An arginine on a loop of the target, a Streptomyces regulatory protein or possibly one domain of it, offers a binder two kinds of chemistry: a positively charged tip and a long, largely nonpolar stalk. The binder here is a helical miniprotein of 68 residues. All structures and binding effects described below are computed, not measured in a laboratory.

Target sequence: MGVRTRHATADLRMRRCAAEFVRRVSARSRLPLDYSVDSLGVVDFIVDEMRGEGREPADAGRVLFELGAYTGEVLVRRVGAVWVEFDPEQRELFGRPVGVRTPDGRLWNPLGKVVRRFETGGRESVRALYREARGLPRPSPPRRPGPVRGR

Starting binder: MNLRERFEEASRGVEDEEEKIRILNRALLRVLRILEERGEASNEAIRELFKEHLRLVEEVEEEARRNQ

The two are predicted to dock like this:
Amino acid sequence: MGVRTRHATADLRMRRCAAEFVRRVSARSRLPLDYSVDSLGVVDFIVDEMRGEGREPADAGRVLFELGAYTGEVLVRRVGAVWVEFDPEQRELFGRPVGVRTPDGRLWNPLGKVVRRFETGGRESVRALYREARGLPRPSPPRRPGPVRGR
Amino acid sequence: MNLRERFEEASRGVEDEEEKIRILNRALLRVLRILEERGEASNEAIRELFKEHLRLVEEVEEEARRNQ
Repeated sequence: MGVRTRHATADLRMRRCAAEFVRRVSARSRLPLDYSVDSLGVVDFIVDEMRGEGREPADAGRVLFELGAYTGEVLVRRVGAVWVEFDPEQRELFGRPVGVRTPDGRLWNPLGKVVRRFETGGRESVRALYREARGLPRPSPPRRPGPVRGR
Repeated sequence: MNLRERFEEASRGVEDEEEKIRILNRALLRVLRILEERGEASNEAIRELFKEHLRLVEEVEEEARRNQ
């Protein structure tokens, strides 16, 4: 299997995952998940609510994966990123099987970002992840734009 | 303007429940952007914003039930 074939499969799977989650949230909670950059604030909010509710690990894991898929899809649509399957070294580094690559070649870990926010209570933000992926200034502290981090 | 004020202004004359929810959600996303641009998107500010959004959703849904 070539790299292009694996990434195309990940792209379809993660897009479908995000779309199914959007339909379920729209039906259940009336929250706006329209793939806009601003909707990443809704993702952070949902993670915080799940944390405050003390969700069972199995149920939380599924929803966190879906939130990560949605976050990555926003990067695909708004930053021009593509889904990639991580190779073994990248999987060890990121702790997740898939992530996104931006046009400048950098790798990003939306799945891990969502999980870390759930675990740490607000230090990690998917909106901040978007700003980093776009190269926009951070309030504090500054982050340096990085070289290509993966292969 | 706060979320309620934005919603009330944008939904003036609108009677359809689903259209009101769409208007409310657009206003929510705009307020989120404004808070971020001002550096005011603290966890507390975000939580209070979403409490107000939930309250407004409930008001829209209750009004729709009364008008059936």

That arginine is the target's R30. In the starting model, the binder's second and third helices lie against it and reach across to the target's D38, F45 and R127. Every mutation is in the binder, and each mutant is built on and compared with the current lead, initially the starting design.

## Positions 25 and 33

Does N25P with R33L compromise recognition of the target? Yes, predicted recognition is severely compromised. On helix 2, N25 hydrogen-bonds to the backbone of the target's R30, and R33 forms a salt bridge with the target's D38. The mutant cannot be placed reliably. Proline tends to disrupt helices and leucine cannot pair with an acid, so either could be responsible.

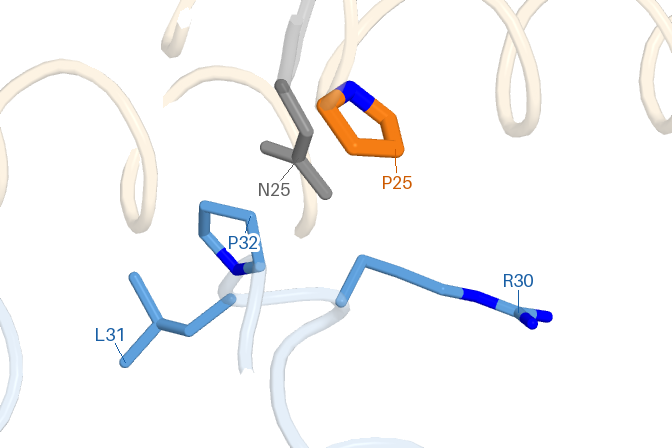
N25P beside the target's R30, L31 and P32, with the old side chain gray, the new one orange and target residues blue. Only one of the repeated predictions is pictured each time, with dashes for its possible hydrogen bonds; the discussion ignores those that don't recur across predictions.

## Positions 21, 28 and 36

Should the I21F, L28M, E36L mutant bind worse than the current lead? Yes, it is expected to bind far worse, and its position is uncertain. I21 and L28 rest against the target's R30 and P32 respectively, while E36 pairs with the target's R127 and R131. Leucine forfeits that charge pairing, though the other mutations may also fit poorly.

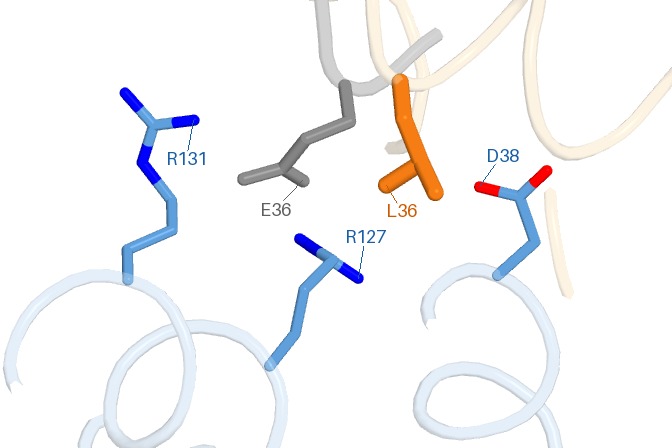
E36L with the target's D38, R127 and R131.

## Positions 25 and 53

Up, down or flat: where do N25Q and H53F take binding? Sharply up, in the prediction. Q25 keeps the hydrogen bond to the target's R30 backbone and the contact with its P32. On helix 3, H53 only grazes the target's R30 and L31, whereas F53 sits against both, plausibly because a nonpolar ring suits the arginine stalk and the leucine. The binder's N43 also gains a hydrogen bond to the target's R117, and its F50 reaches the target's G41. The two mutations share the credit, and this mutant becomes the current lead.

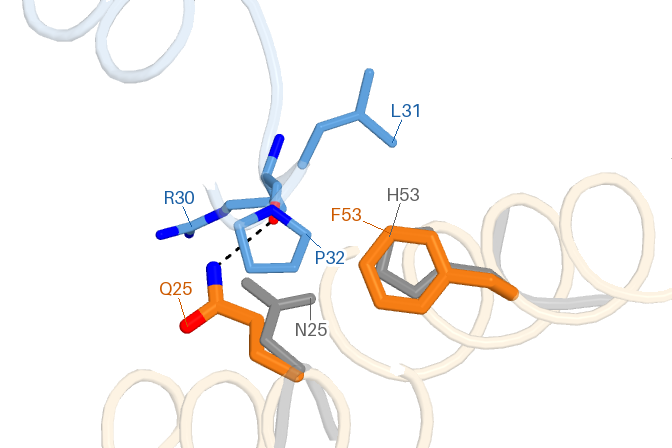
N25Q and H53F with the target's R30, L31 and P32.

## Position 47

Does R47K compromise recognition? Yes, the model shows a large loss. Although R47 pairs with the target's E49 in the starting design, it has no lasting target contact in the current lead, and neither does lysine. The contacts leave this result unexplained.

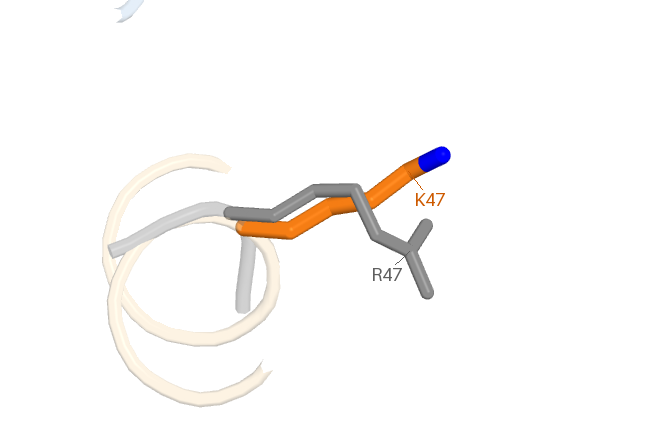
R47K, with no target residue close enough to be drawn.

## Position 43

Would N43M bind worse than the current lead? Yes, far worse by prediction. N43, on helix 3, hydrogen-bonds to the target's R117 and to the backbone of its G122. Methionine instead leans on the target's D48, and the binder's F50 loses touch with the target's G41. This polar spot probably needs hydrogen bonds that methionine cannot supply.

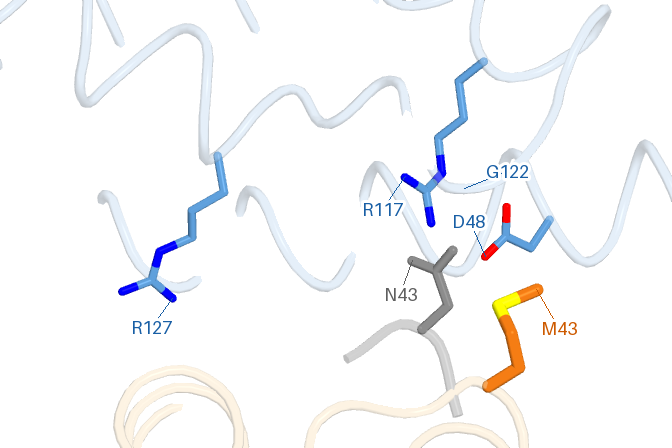
N43M with the target's D48, R117, G122 and R127.

## Positions 43 and 53

Is binding up, down or flat with N43D and F53H? Down, as computed. D43 trades the asparagine's hydrogen bonds for salt bridges with the target's R117 and R127, but sits close to the like charge of the target's D48. H53 hydrogen-bonds to the target's R30 backbone, giving up the phenylalanine's snug fit. Repulsion, lost packing or both may outweigh the new bonds.

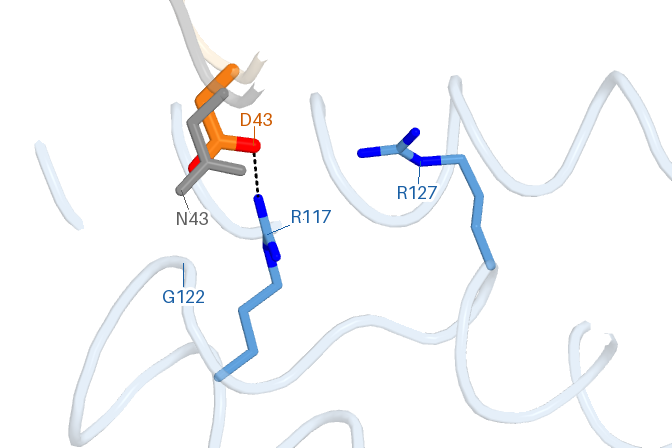
N43D with the target's R117, G122 and R127.

## Positions 21, 32 and 41

Do I21W, L32K and A41D compromise recognition? Yes, heavily in the prediction, with no dependable pose. I21 touches the target's R30, L32 covers its G41, and the backbone of A41, in a binder loop, hydrogen-bonds to its R127. A bulky ring and two new charges could each disturb these contacts, and their effects cannot be separated.

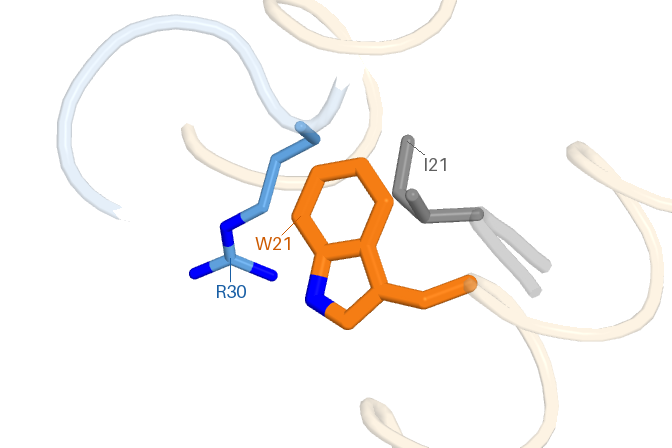
I21W beside the target's R30.

## Positions 18 and 36

Should E18D with E36Q bind worse than the current lead? Yes, it is predicted to be far worse. E18 forms a salt bridge with the target's R30, which the shorter aspartate hardly reaches. Neutral Q36 loses the salt bridges to the target's R127 and R131, only brushing its D38 and R127. Losing charge pairs at both ends of helix 2 is a likely cause.

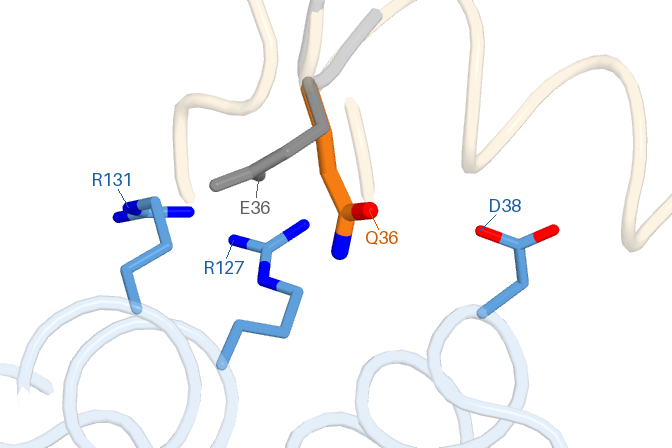
E36Q with the target's D38, R127 and R131.

## Positions 19 and 32

Do E19K and L32F send binding up, down or leave it flat? Far down, in the model. Position 19 stays clear of the target with either side chain. F32 extends leucine's contact with the target's G41 to its D38 and R127, and the binder's R47 regains a salt bridge with the target's E49. These added contacts do not explain the loss.

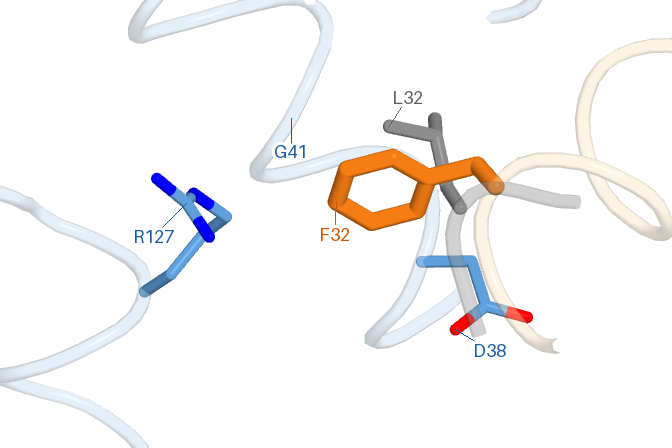
L32F with the target's D38, G41 and R127.

## Positions 29 and 32

Does L29Y with L32Q compromise recognition? No, predicted recognition is about the same. L29 lies against the target's P32, D38 and S39. Tyrosine keeps these, reaches its V42 and hydrogen-bonds to its P32 backbone. Q32 swaps contact with the target's G41 for a hydrogen bond to its D38 backbone.

The binder's R47 and K51 now touch the target's F45, but the binder's F50 leaves the target's L31 and its E36 nears the like-charged target D38. Gains and losses may cancel, and the current lead stays.

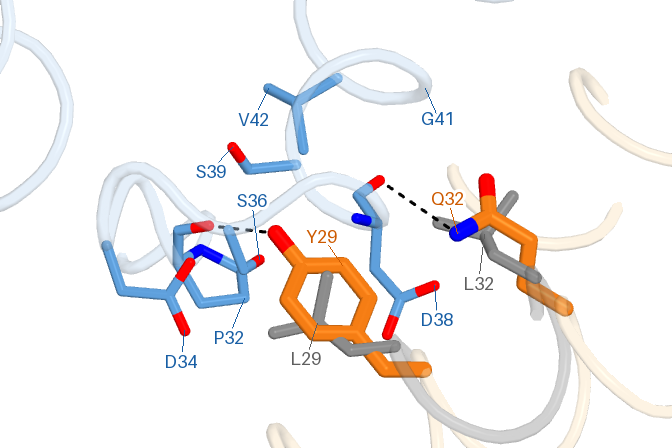
L29Y and L32Q with the target's P32, D38, G41, V42 and neighbors.

## Positions 29, 32 and 43

Would the L29N, L32K, N43E mutant bind worse than the current lead? Yes, far worse in the calculation, which finds no trustworthy placement. Both leucines on helix 2 give up nonpolar cover of the target, around its P32 and G41, and glutamate replaces the amide that bonds to the target's R117 and G122. Any of these could contribute.

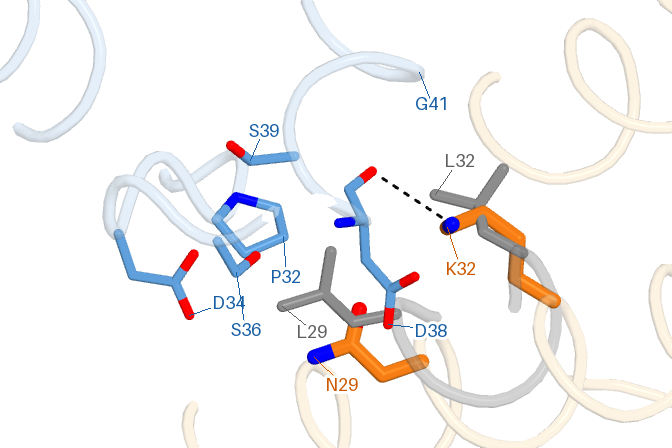
L29N and L32K with the target's P32, D38, S39, G41 and neighbors.

## Positions 33, 53 and 54

Up, down or flat for R33H, F53D and L54V? Steeply down by prediction, with the pose unresolved. Histidine is a short, mostly neutral substitute for the arginine paired with the target's D38. Aspartate puts a charge where F53 meets the target's R30 stalk and L31, and valine shortens a residue that scarcely reaches the target's F45. The first two seem likelier causes, but neither is isolated.

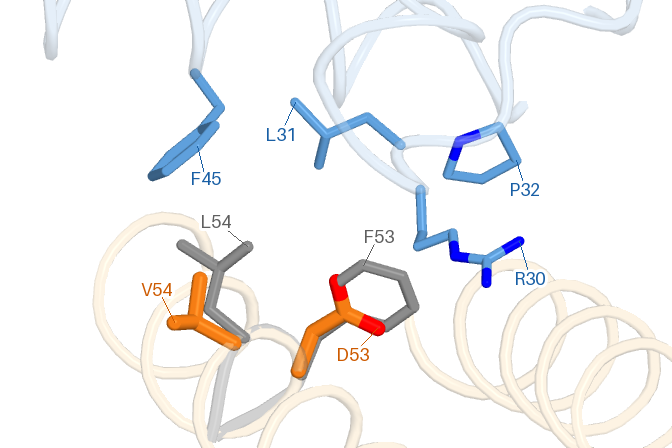
F53D and L54V laid onto the earlier design's pose, with the target's R30, L31, P32 and F45.

## Position 54

Does L54W compromise recognition? No, modelled recognition is essentially unaffected. Leucine on helix 3 only skims the target's F45, while tryptophan settles against its S29 and L31. The binder's E36 and I46 gain packing against the target's R127 and F45 respectively, but its N43 loses the bond to the target's R117 and its F50 leaves the target's G41. There seems to be room for a large ring, without net benefit, so the current lead stays.

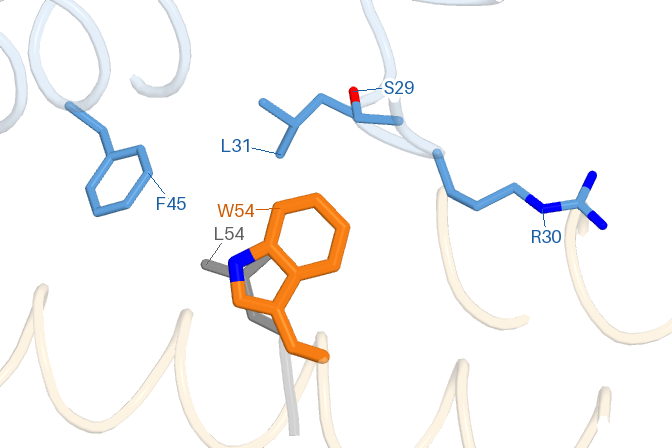
L54W with the target's S29, R30, L31 and F45.

## Positions 21 and 32

Should I21Q with L32A bind worse than the current lead? Yes, it is expected to be far worse, and no convincing pose emerges. Glutamine makes the contact with the target's R30 more polar, and alanine withdraws most of the side chain covering the target's G41. Reduced nonpolar contact at either place could account for the loss.

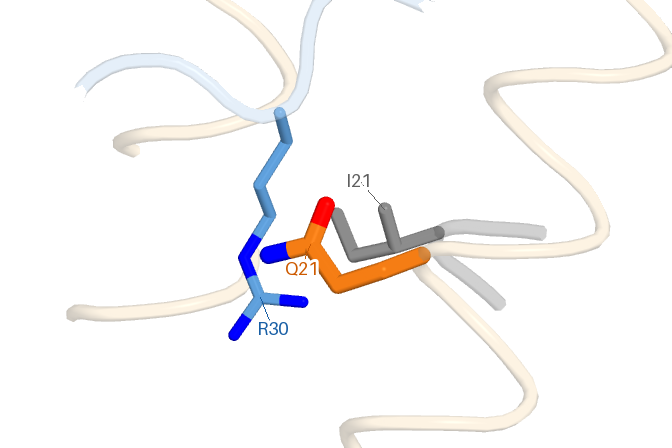
I21Q beside the target's R30.

## Positions 29, 36 and 43

Is binding up, down or flat with L29Y, E36Q and N43Q? Roughly flat, as predicted. Y29 again adds the target's V42 and a hydrogen bond to its P32 backbone. Q36 touches the target's R127 without salt bridges, and Q43 hydrogen-bonds to the target's D48 instead of R117 and G122.

The binder's R47 and K51 pair with the target's E49 and its L54 meets the target's L31, while its R33 loses packing against the target's D38. The salt bridges of E36 thus appear dispensable when other contacts compensate. The current lead is kept.

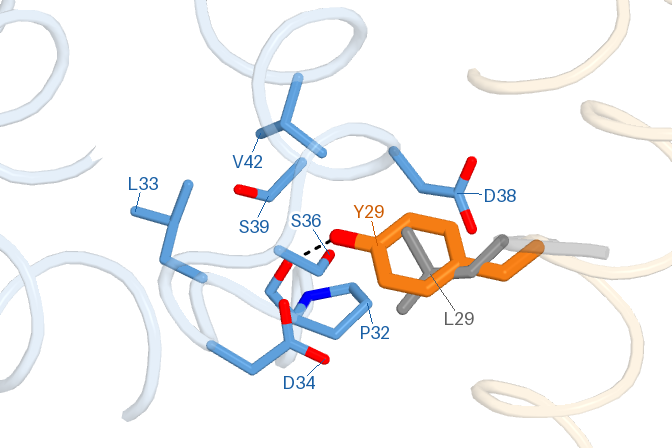
L29Y with the target's P32, D38, S39, V42 and neighbors.

## Positions 28, 50 and 61

Do L28K, F50L and E61F compromise recognition? Yes, predicted recognition suffers greatly, and the pose is in doubt. F50, on helix 3, spans the target's L31, G41, V42 and F45, a nonpolar patch that leucine probably covers less well. E61F removes a salt bridge with the target's R30, and L28K brings a charge beside its P32. The blame cannot be divided.

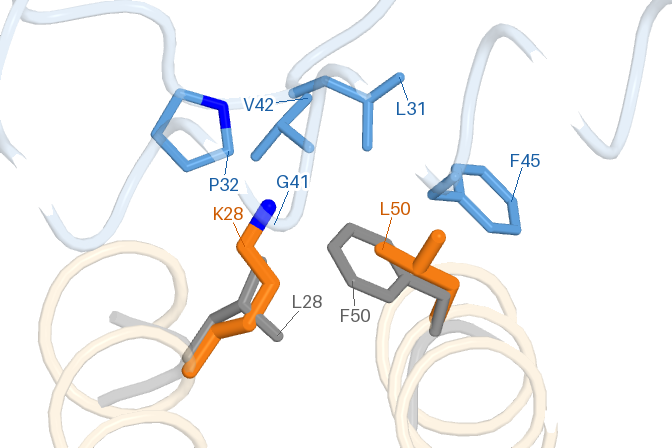
F50L and L28K laid onto the earlier design's pose, with the target's L31, P32, G41, V42 and F45.

## Position 6

Would R6M bind worse than the current lead? No, it is predicted to bind better. Position 6 lies on helix 1, and neither side chain keeps any contact with the target. The interface offers no explanation, though an effect on the binder's own fold is possible. This mutant becomes the current lead.

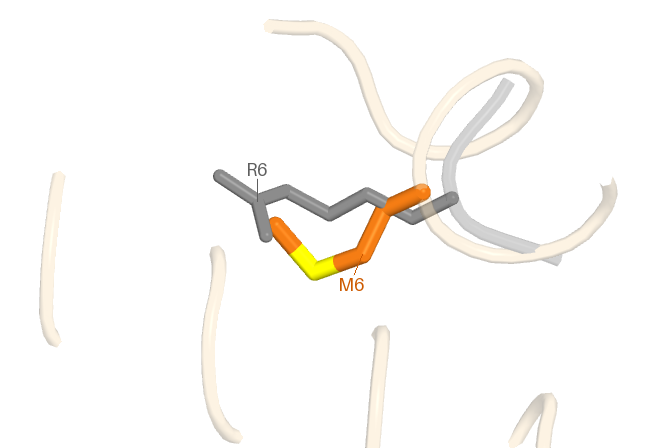
R6M, with no target residue near enough to be drawn.

## Positions 28, 47 and 63

Up, down or flat with L28S, R47K and E63K? Up, in the prediction. Serine largely gives up leucine's contact with the target's P32, but the binder's F50 and F53 now reach that proline, perhaps because the smaller residue makes room. K47 lightly touches the target's F45 and E49, and position 63 stays out of contact.

The binder's I46 gains contact with the target's R127, while its E17 loses a salt bridge with the target's R30 and its F50 leaves the target's G41. R47K alone was unfavorable in the earlier lead, so context appears to matter. All three mutations pass into the current lead.

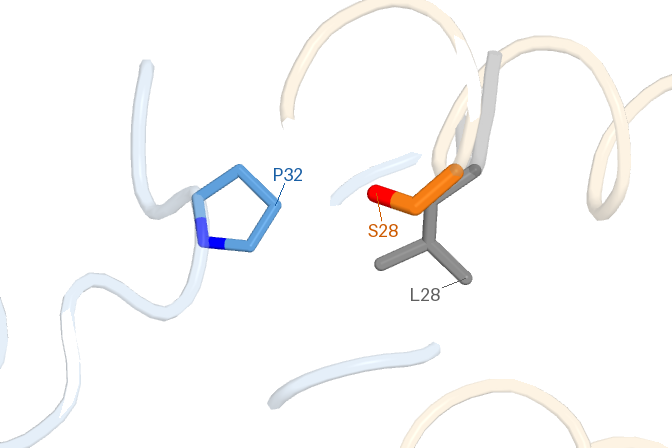
L28S beside the target's P32.

## Positions 29, 51 and 53

Do L29G, K51Y and F53L compromise recognition? Yes, predicted recognition falls sharply, and the binder adopts a different pose. G29 leaves the target's P32, D38 and S39 and only grazes its F45. L53 keeps none of phenylalanine's contacts. Y51 abandons a salt bridge with the target's E49, lying against its P32, D38 and V42 and hydrogen-bonding to its D34 and P32 backbone. Tyrosine takes over much of L29's territory, apparently without making up for the losses.

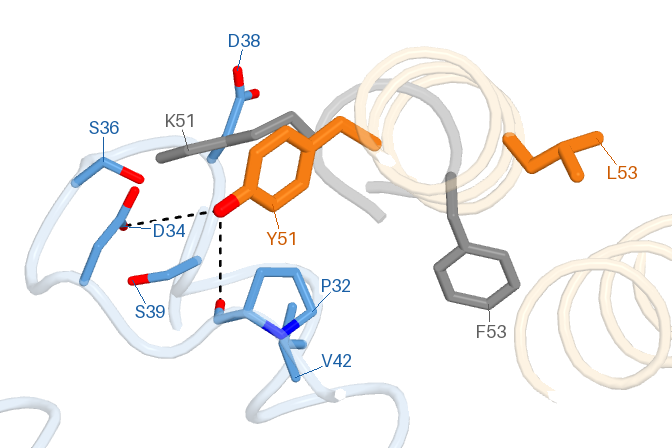
K51Y and F53L, with the old binder laid onto the new pose, near the target's P32, D34, D38, V42 and neighbors.

## What does this target want from a binder?

The best design carries R6M, N25Q, L28S, R47K, H53F and E63K. It is predicted to bind far better than the start, with a confidently modelled interface.

Its sequence: MNLREMFEEASRGVEDEEEKIRILQRASLRVLRILEERGEASNEAIKELFKEFLRLVEEVEEKARRNQ

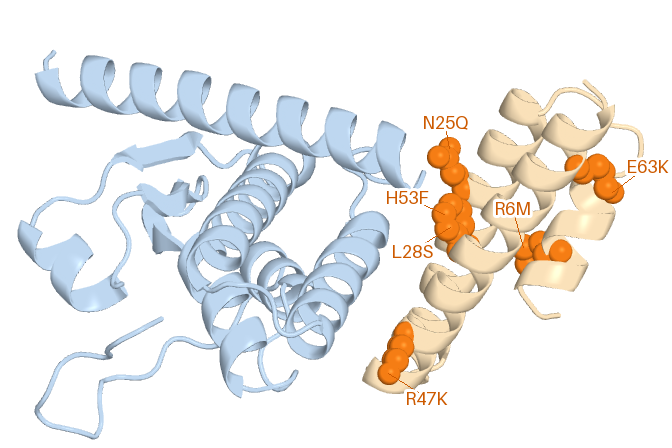
The whole final complex, with the target pale blue, the binder pale orange and side chains that differ from the start as orange spheres.

The predictions favor surrounding the target's R30 with several kinds of contact: glutamates at binder positions 18 and 61 for its charge, I21, F53 and V57 for packing, and an amide at 25 for its backbone. Beside it, they favor phenylalanines at 50 and 53 over the target's L31 and P32, with F50 extending to its V42 and F45. Binder position 29 suits leucine or tyrosine, 54 accepts leucine or tryptophan, and 28 can be small. Leucine at 32 covers the target's G41, though glutamine is tolerated alongside Y29.

Around this core, the favored design pairs its R33 with the target's D38, its K51 with the target's E49, and its E36 with the target's R127 and R131, although that last pairing can be traded away. A neutral amide at binder position 43 suits the mixed charges of the target's R117 and D48.

The predictions argue against methionine at 43 and, less directly, against proline in helix 2, shrinking 29, replacing I21 or giving up either phenylalanine. Most of these preferences come from combined mutations, so they are provisional for any single position. Extra contacts alone do not ensure better predicted binding, and residues outside the interface can still shift it.